Nanobody replacements against a molybdopterin synthase sulfur carrier subunit

A tyrosine just past the end of a helix marks this site on the target, the molybdopterin synthase sulfur carrier subunit from Planctomycetaceae. A short strand and several loops complete the surface. All structures and binding effects here are computed, not measured, and may be mistaken.

Target sequence: MPRLFIPPLLKPYCKGAAEAVVEGTTVREAVESLDEMYPGVKERLCPEGTLRAGLAVTVDQNVTPRGLSEKVTPESEIHFLPAIGGG

Starting nanobody: QVKLQESGGGLVQPGGSLRLSCASSVPISSLQRMGWYRQAPGKQRELVAGIDDDGGTYYADSVKGRFTISRDDAKNTVFLQMNSLTTEDTAVYYCNAVTNVDGVLRPYWGQGTQVTVSS

Numbering is sequential along each chain, not by an antibody scheme. The nanobody's binding loops are CDR1, CDR2 and CDR3. Each round makes one replacement in the reference, the best binder so far, beginning with the starting design.

1. Problem: What is the expected binding outcome of Arg33→Gly? Solution: Probably greatly diminished binding. In CDR1, Arg33 hydrogen-bonds to the backbone of target Met37 and rests against Met37 and Tyr38. Glycine has no side chain to do either job, and the variant has no reliably modelled placement on the target.

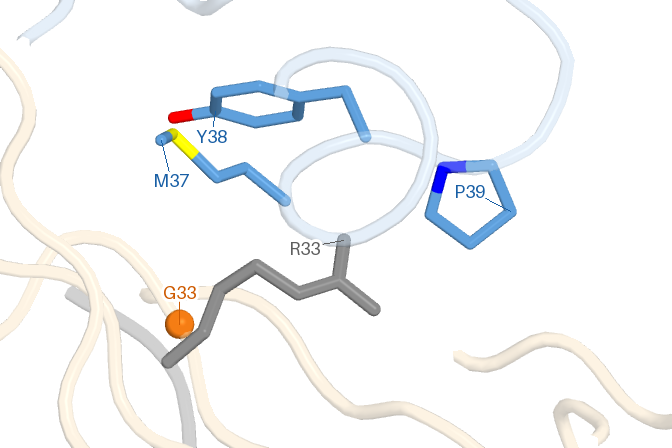
Arg33→Gly near target Met37, Tyr38 and Pro39, with the old side chain gray, the new residue orange and target residues blue. Here and below, any dashes link polar atoms that lie close in one sampled model; a bond that most other predictions lack is treated as absent in the text.

2. Problem: Does Gln32→Phe make this binder stickier to the target? Solution: No, it is predicted to be less sticky. Gln32, in CDR1, touches target Lys15 and hydrogen-bonds to Tyr38. Phenylalanine contacts both but cannot make that bond, which suggests that a polar group suits this spot.

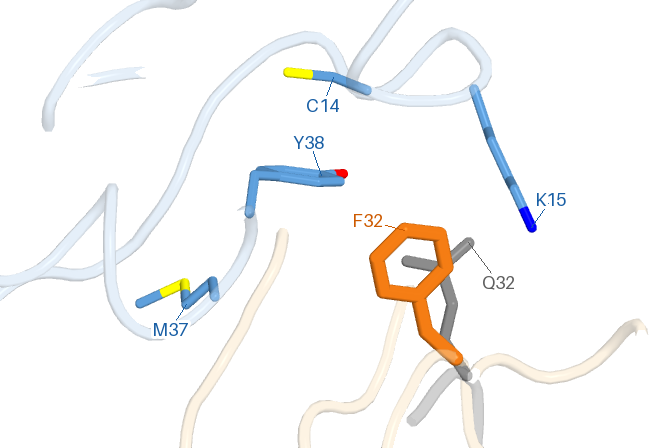
Gln32→Phe near target Lys15 and Tyr38.

3. Problem: Would the Tyr58→Ile variant bind less well than the reference? Solution: No, it is predicted to bind better. Tyr58, in CDR2, has no lasting target contact. Isoleucine just grazes target Pro39, and binder Arg33 now meets that proline too, so the benefit may be indirect. This variant becomes the reference.

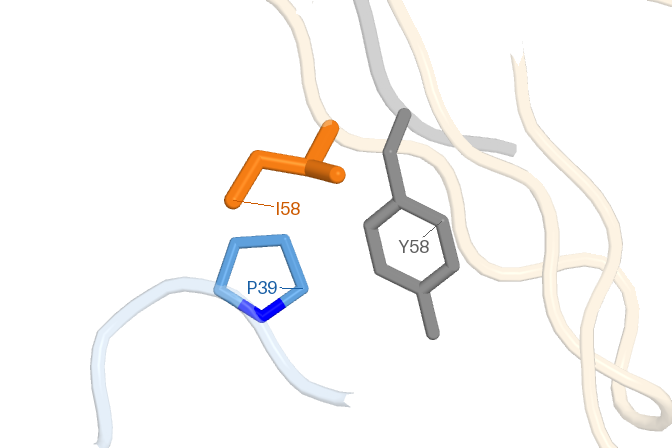
Tyr58→Ile near target Pro39.

4. Problem: Does the Arg33→Ile variant outperform the reference? Solution: No, it is expected to underperform badly. Isoleucine touches target Tyr38 but gives up the Pro39 contact and the hydrogen bond to Met37, while binder Trp109 leaves target Glu36. A short, nonpolar side chain seems a poor substitute for arginine's reach and polar tip.

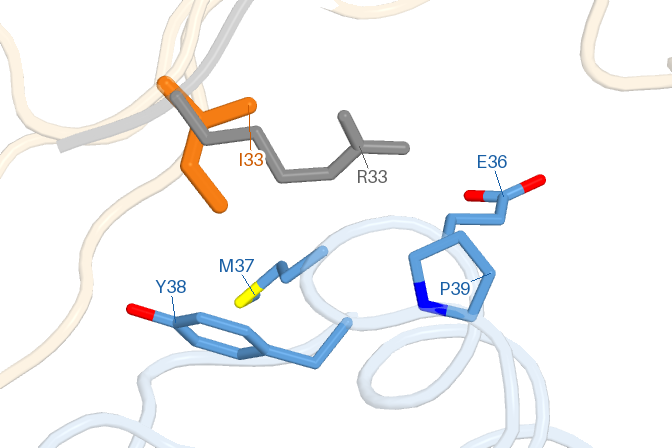
Arg33→Ile near target Met37, Tyr38 and Pro39.

5. Problem: What is the expected outcome of Leu105→Tyr? Solution: Probably much weaker binding. Leu105, in CDR3, nestles among target Ala17, Ala20, Met37 and Tyr38, while its backbone bonds to Glu19 and Val21. With tyrosine, no dependable complex emerges. The larger, hydroxyl-bearing ring may not fit this mostly nonpolar pocket.

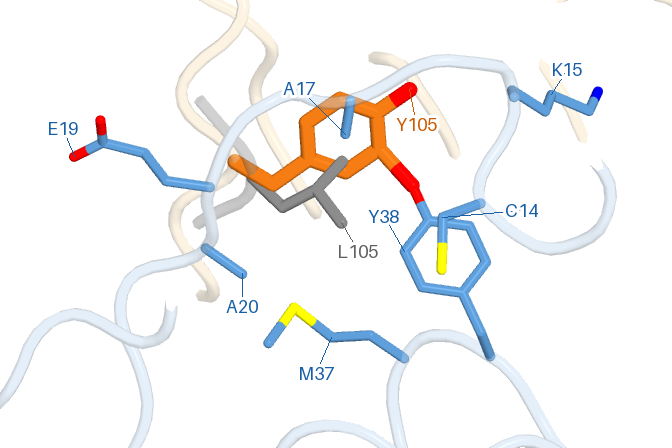
Leu105→Tyr near target Ala17, Ala20, Met37 and Tyr38.

6. Problem: Does Gln32→Ser make the binder stickier? Solution: Yes, it is predicted to be stickier. In the current reference, Gln32 only brushes target Lys15 and Tyr38. Serine hydrogen-bonds to Tyr38, perhaps because its short side chain holds a polar group in place more easily. Ser32 joins Ile58 in the reference.

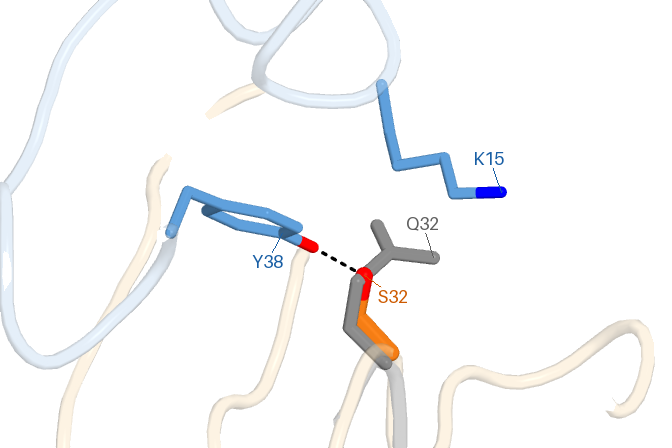
Gln32→Ser near target Lys15 and Tyr38.

7. Problem: Would the Gly103→Glu variant bind less well than the reference? Solution: No, about as well, by prediction. Gly103, in CDR3, forms backbone hydrogen bonds with target Ala18 and Glu19. Glutamate keeps them and touches Ala17 and Ala18, and binder Asn100 bonds to the target's Lys15 backbone. These additions bring no clear benefit, so glycine stays.

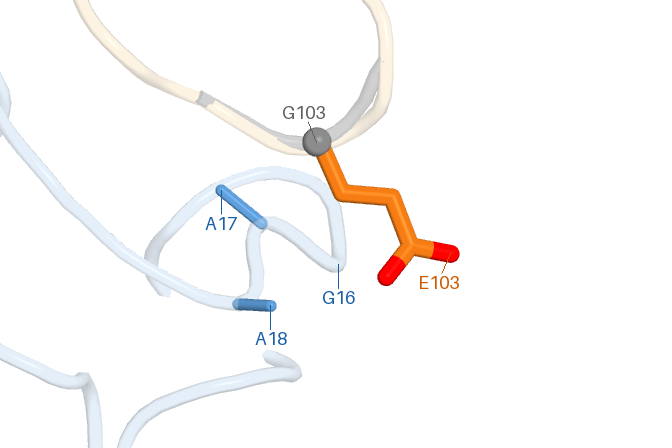
Gly103→Glu near target Ala17 and Ala18.

8. Problem: Does the Leu105→Phe variant outperform the reference? Solution: No, it is predicted to fall far short. Phenylalanine keeps the backbone bonds and reaches target Ile6 and Cys14, but loses Met37. With no hydroxyl to blame this time, the ring's size or shape is the likely trouble.

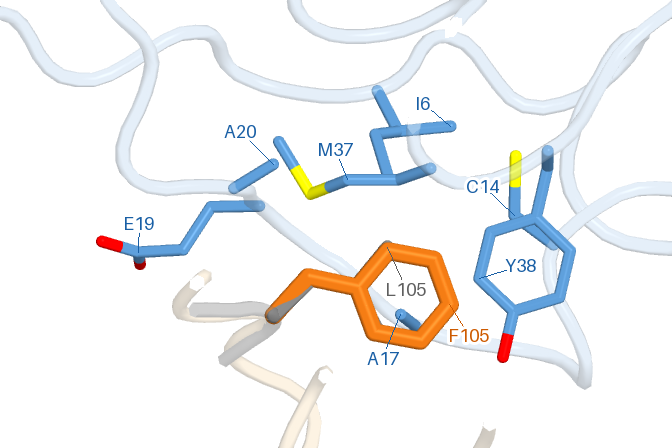
Leu105→Phe near target Ile6, Cys14, Met37 and Tyr38.

9. Problem: What is the expected outcome of Arg33→Lys? Solution: Probably sharply diminished binding. Lysine preserves the charge and the bond to the target's Met37 backbone, but trades contact with Tyr38 and Pro39 for Met37. Binder Leu47 also loses Pro39. Arginine's broad, flat guanidinium group seems to offer something that charge alone does not.

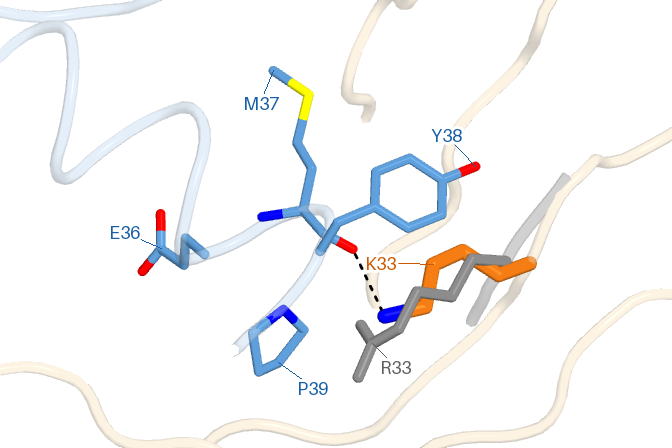
Arg33→Lys near target Met37, Tyr38 and Pro39.

10. Problem: Does Arg33→Asn make the binder stickier? Solution: No, it is predicted to be less sticky. Asparagine still bonds to the target's Met37 backbone but no longer lies against Tyr38 and Pro39, so the bond alone appears insufficient. The contacts do not explain why it suffers less than lysine.

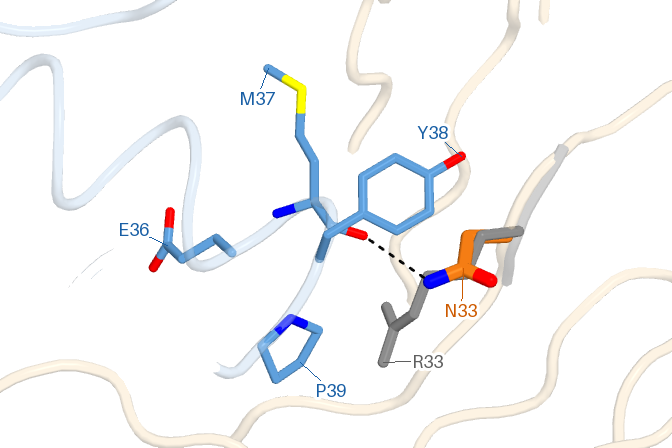
Arg33→Asn near target Met37, Tyr38 and Pro39.

11. Problem: Would the Gly103→Asn variant bind less well than the reference? Solution: No, it is expected to bind about as well. The backbone bonds to target Ala18 and Glu19 persist, and the added touch on Ala17 seems to matter little. Glycine is retained.

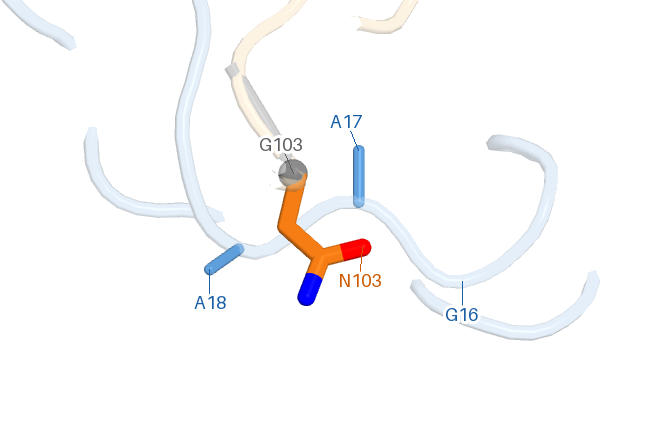
Gly103→Asn near target Ala17 and Ala18.

12. Problem: Does the Asp52→Tyr variant outperform the reference? Solution: No, it is predicted to underperform. Asp52, in CDR2, forms a salt bridge with target Lys15. Tyrosine instead bonds to the Met37 backbone and touches Tyr38, while binder Arg33 shifts from Pro39 toward Glu36 and Met37. The new contacts apparently cannot repay the lost charge pair and this rearrangement.

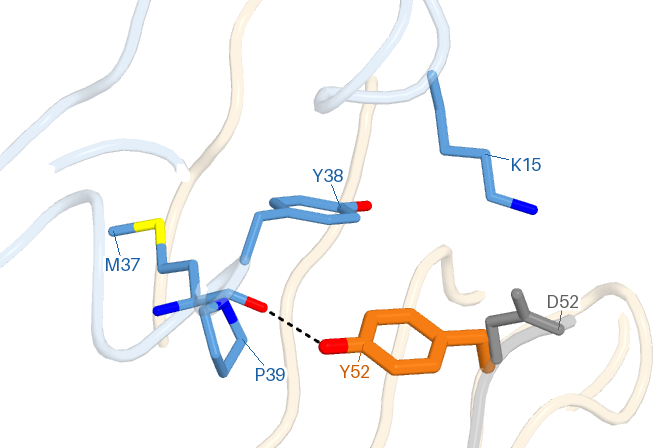
Asp52→Tyr near target Lys15, Met37 and Tyr38.

13. Problem: What is the expected outcome of Val98→Glu? Solution: Probably much poorer binding. Val98, in CDR3, rests on target Met37. Glutamate leaves it and hydrogen-bonds to Tyr38, while binder Ser32 loses its own bond there and Arg33 and Leu47 lose Pro39. A charge on this nonpolar patch seems to unsettle the surrounding interface.

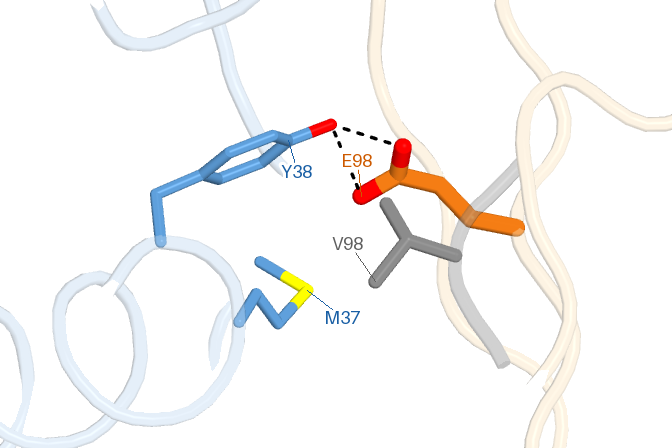
Val98→Glu near target Met37 and Tyr38.

14. Problem: Does Leu105→Asn make the binder stickier? Solution: No, it is predicted to be far less sticky. Asparagine keeps the backbone bonds and adds a hydrogen bond to target Tyr38, but loses Ala17 and Met37. Taken with the aromatic variants, this suggests that the pocket needs both leucine's shape and its hydrophobicity.

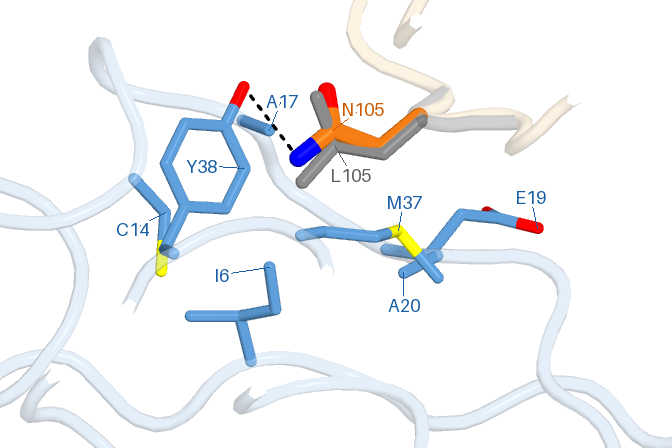
Leu105→Asn near target Ala17, Ala20, Met37 and Tyr38.

15. Problem: Would the Asn100→His variant bind less well than the reference? Solution: No, about as well, by prediction. Asn100, in CDR3, only skims target Lys15 and Ala17. Histidine's ring meets both more fully, yet without evident gain, so the reference stands.

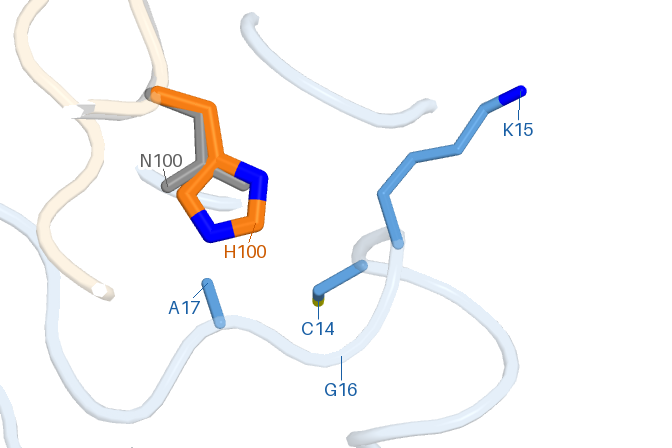
Asn100→His near target Lys15 and Ala17.

16. Problem: Does the Pro107→Leu variant outperform the reference? Solution: Yes, it is predicted to outperform it. Pro107, in CDR3, touches target Met1 and Met37, whereas leucine lies against Glu36 and Met37. Binder Asn96 gains a bond to the Glu36 backbone, although Arg45 loses its salt bridge to target Glu23. A closer fit at the helix end plausibly outweighs that loss. Leu107 enters the reference.

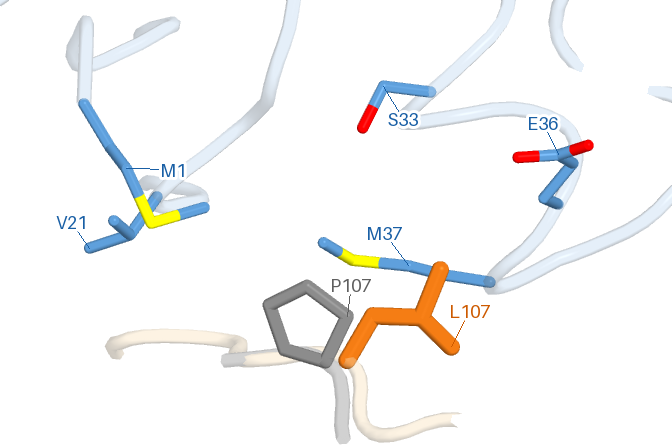
Pro107→Leu near target Met1, Glu36 and Met37.

17. Problem: What is the expected outcome of Val104→Leu? Solution: Probably unchanged binding. Val104, in CDR3, touches target Glu19, and leucine extends along the strand to Ala20 and Val21. The wider coverage seems to add little, and valine stays.

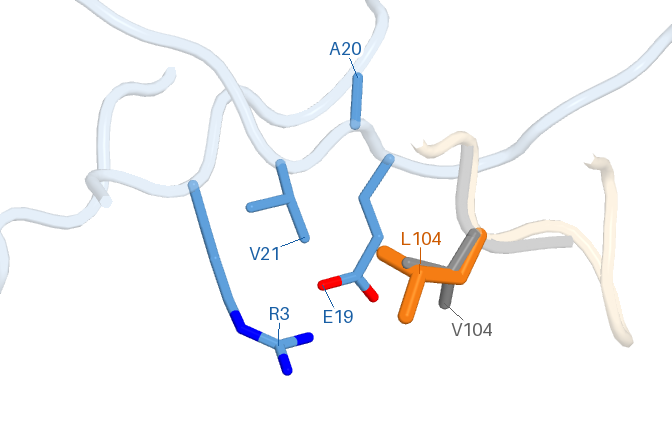
Val104→Leu near target Glu19, Ala20 and Val21.

18. Problem: Does Gly103→Phe make the binder stickier? Solution: No, it is predicted to be about equally sticky. The ring touches target Ala17, and the backbone bonds to Ala18 and Glu19 remain. The position appears to have room for bulk without rewarding it, so the reference is unchanged.

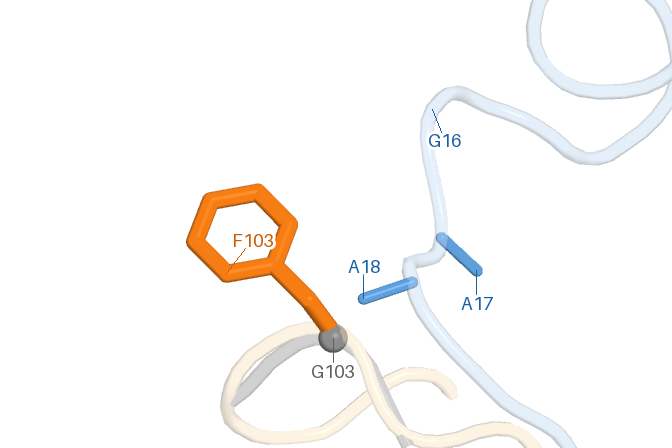
Gly103→Phe near target Ala17 and Ala18.

19. Problem: Would the Gly103→Pro variant bind less well than the reference? Solution: Yes, it is predicted to bind far less well. Proline touches target Ala18 and the backbone bonds to Ala18 and Glu19 survive, so the contacts do not explain the drop. Unlike the other residues tried here, proline locks its own backbone in a ring, which may strain the loop.

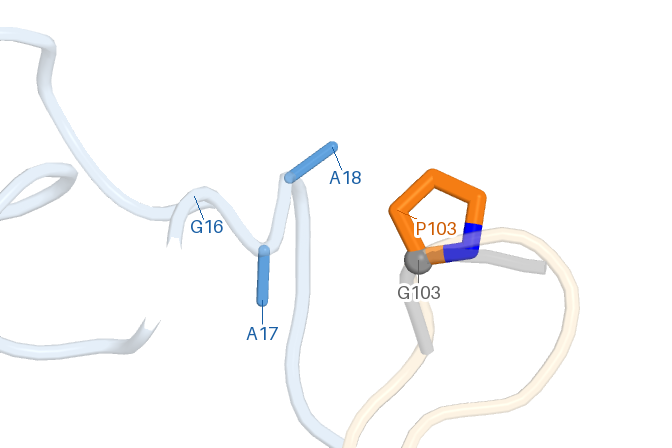
Gly103→Pro near target Ala17 and Ala18.

The best design overall carries Gln32→Ser/Tyr58→Ile/Pro107→Leu. It is predicted to bind far better than the starting nanobody, and its interface is modelled with confidence.

Final nanobody: QVKLQESGGGLVQPGGSLRLSCASSVPISSLSRMGWYRQAPGKQRELVAGIDDDGGTIYADSVKGRFTISRDDAKNTVFLQMNSLTTEDTAVYYCNAVTNVDGVLRLYWGQGTQVTVSS

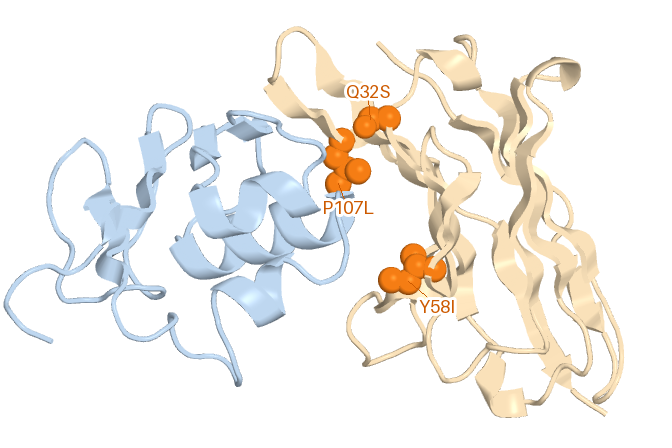
The final complex, with the target pale blue, the binder pale orange and the side chains of Gln32→Ser/Tyr58→Ile/Pro107→Leu as orange spheres.

The predictions favor a binder that grips target Glu36 through Pro39 while pairing its CDR3 backbone with target Ala18, Glu19 and Val21. Binder positions 33 and 105 look especially demanding: arginine to bond to the Met37 backbone and cover Tyr38 and Pro39, and leucine to fill the pocket beside Ala20. Nonpolar Val98 and Leu107 suit target Met37, a small polar Ser32 suits Tyr38, and isoleucine is preferred to tyrosine at 58. Binder Asp52, Asp53 and Asp54 supply negative charge for target Lys15, while framework Tyr37, Arg45 and Trp109 meet Glu36, though only Asp52 among these is tested.

The predictions disfavor aromatic or polar residues at binder position 105, even conservative changes at 33, phenylalanine at 32, a negative charge at 98, loss of the acid at 52 and proline at 103. The other replacements tried at 100, 103 and 104 add contacts without a predicted gain, so fit and chemistry appear to count for more than extra contact.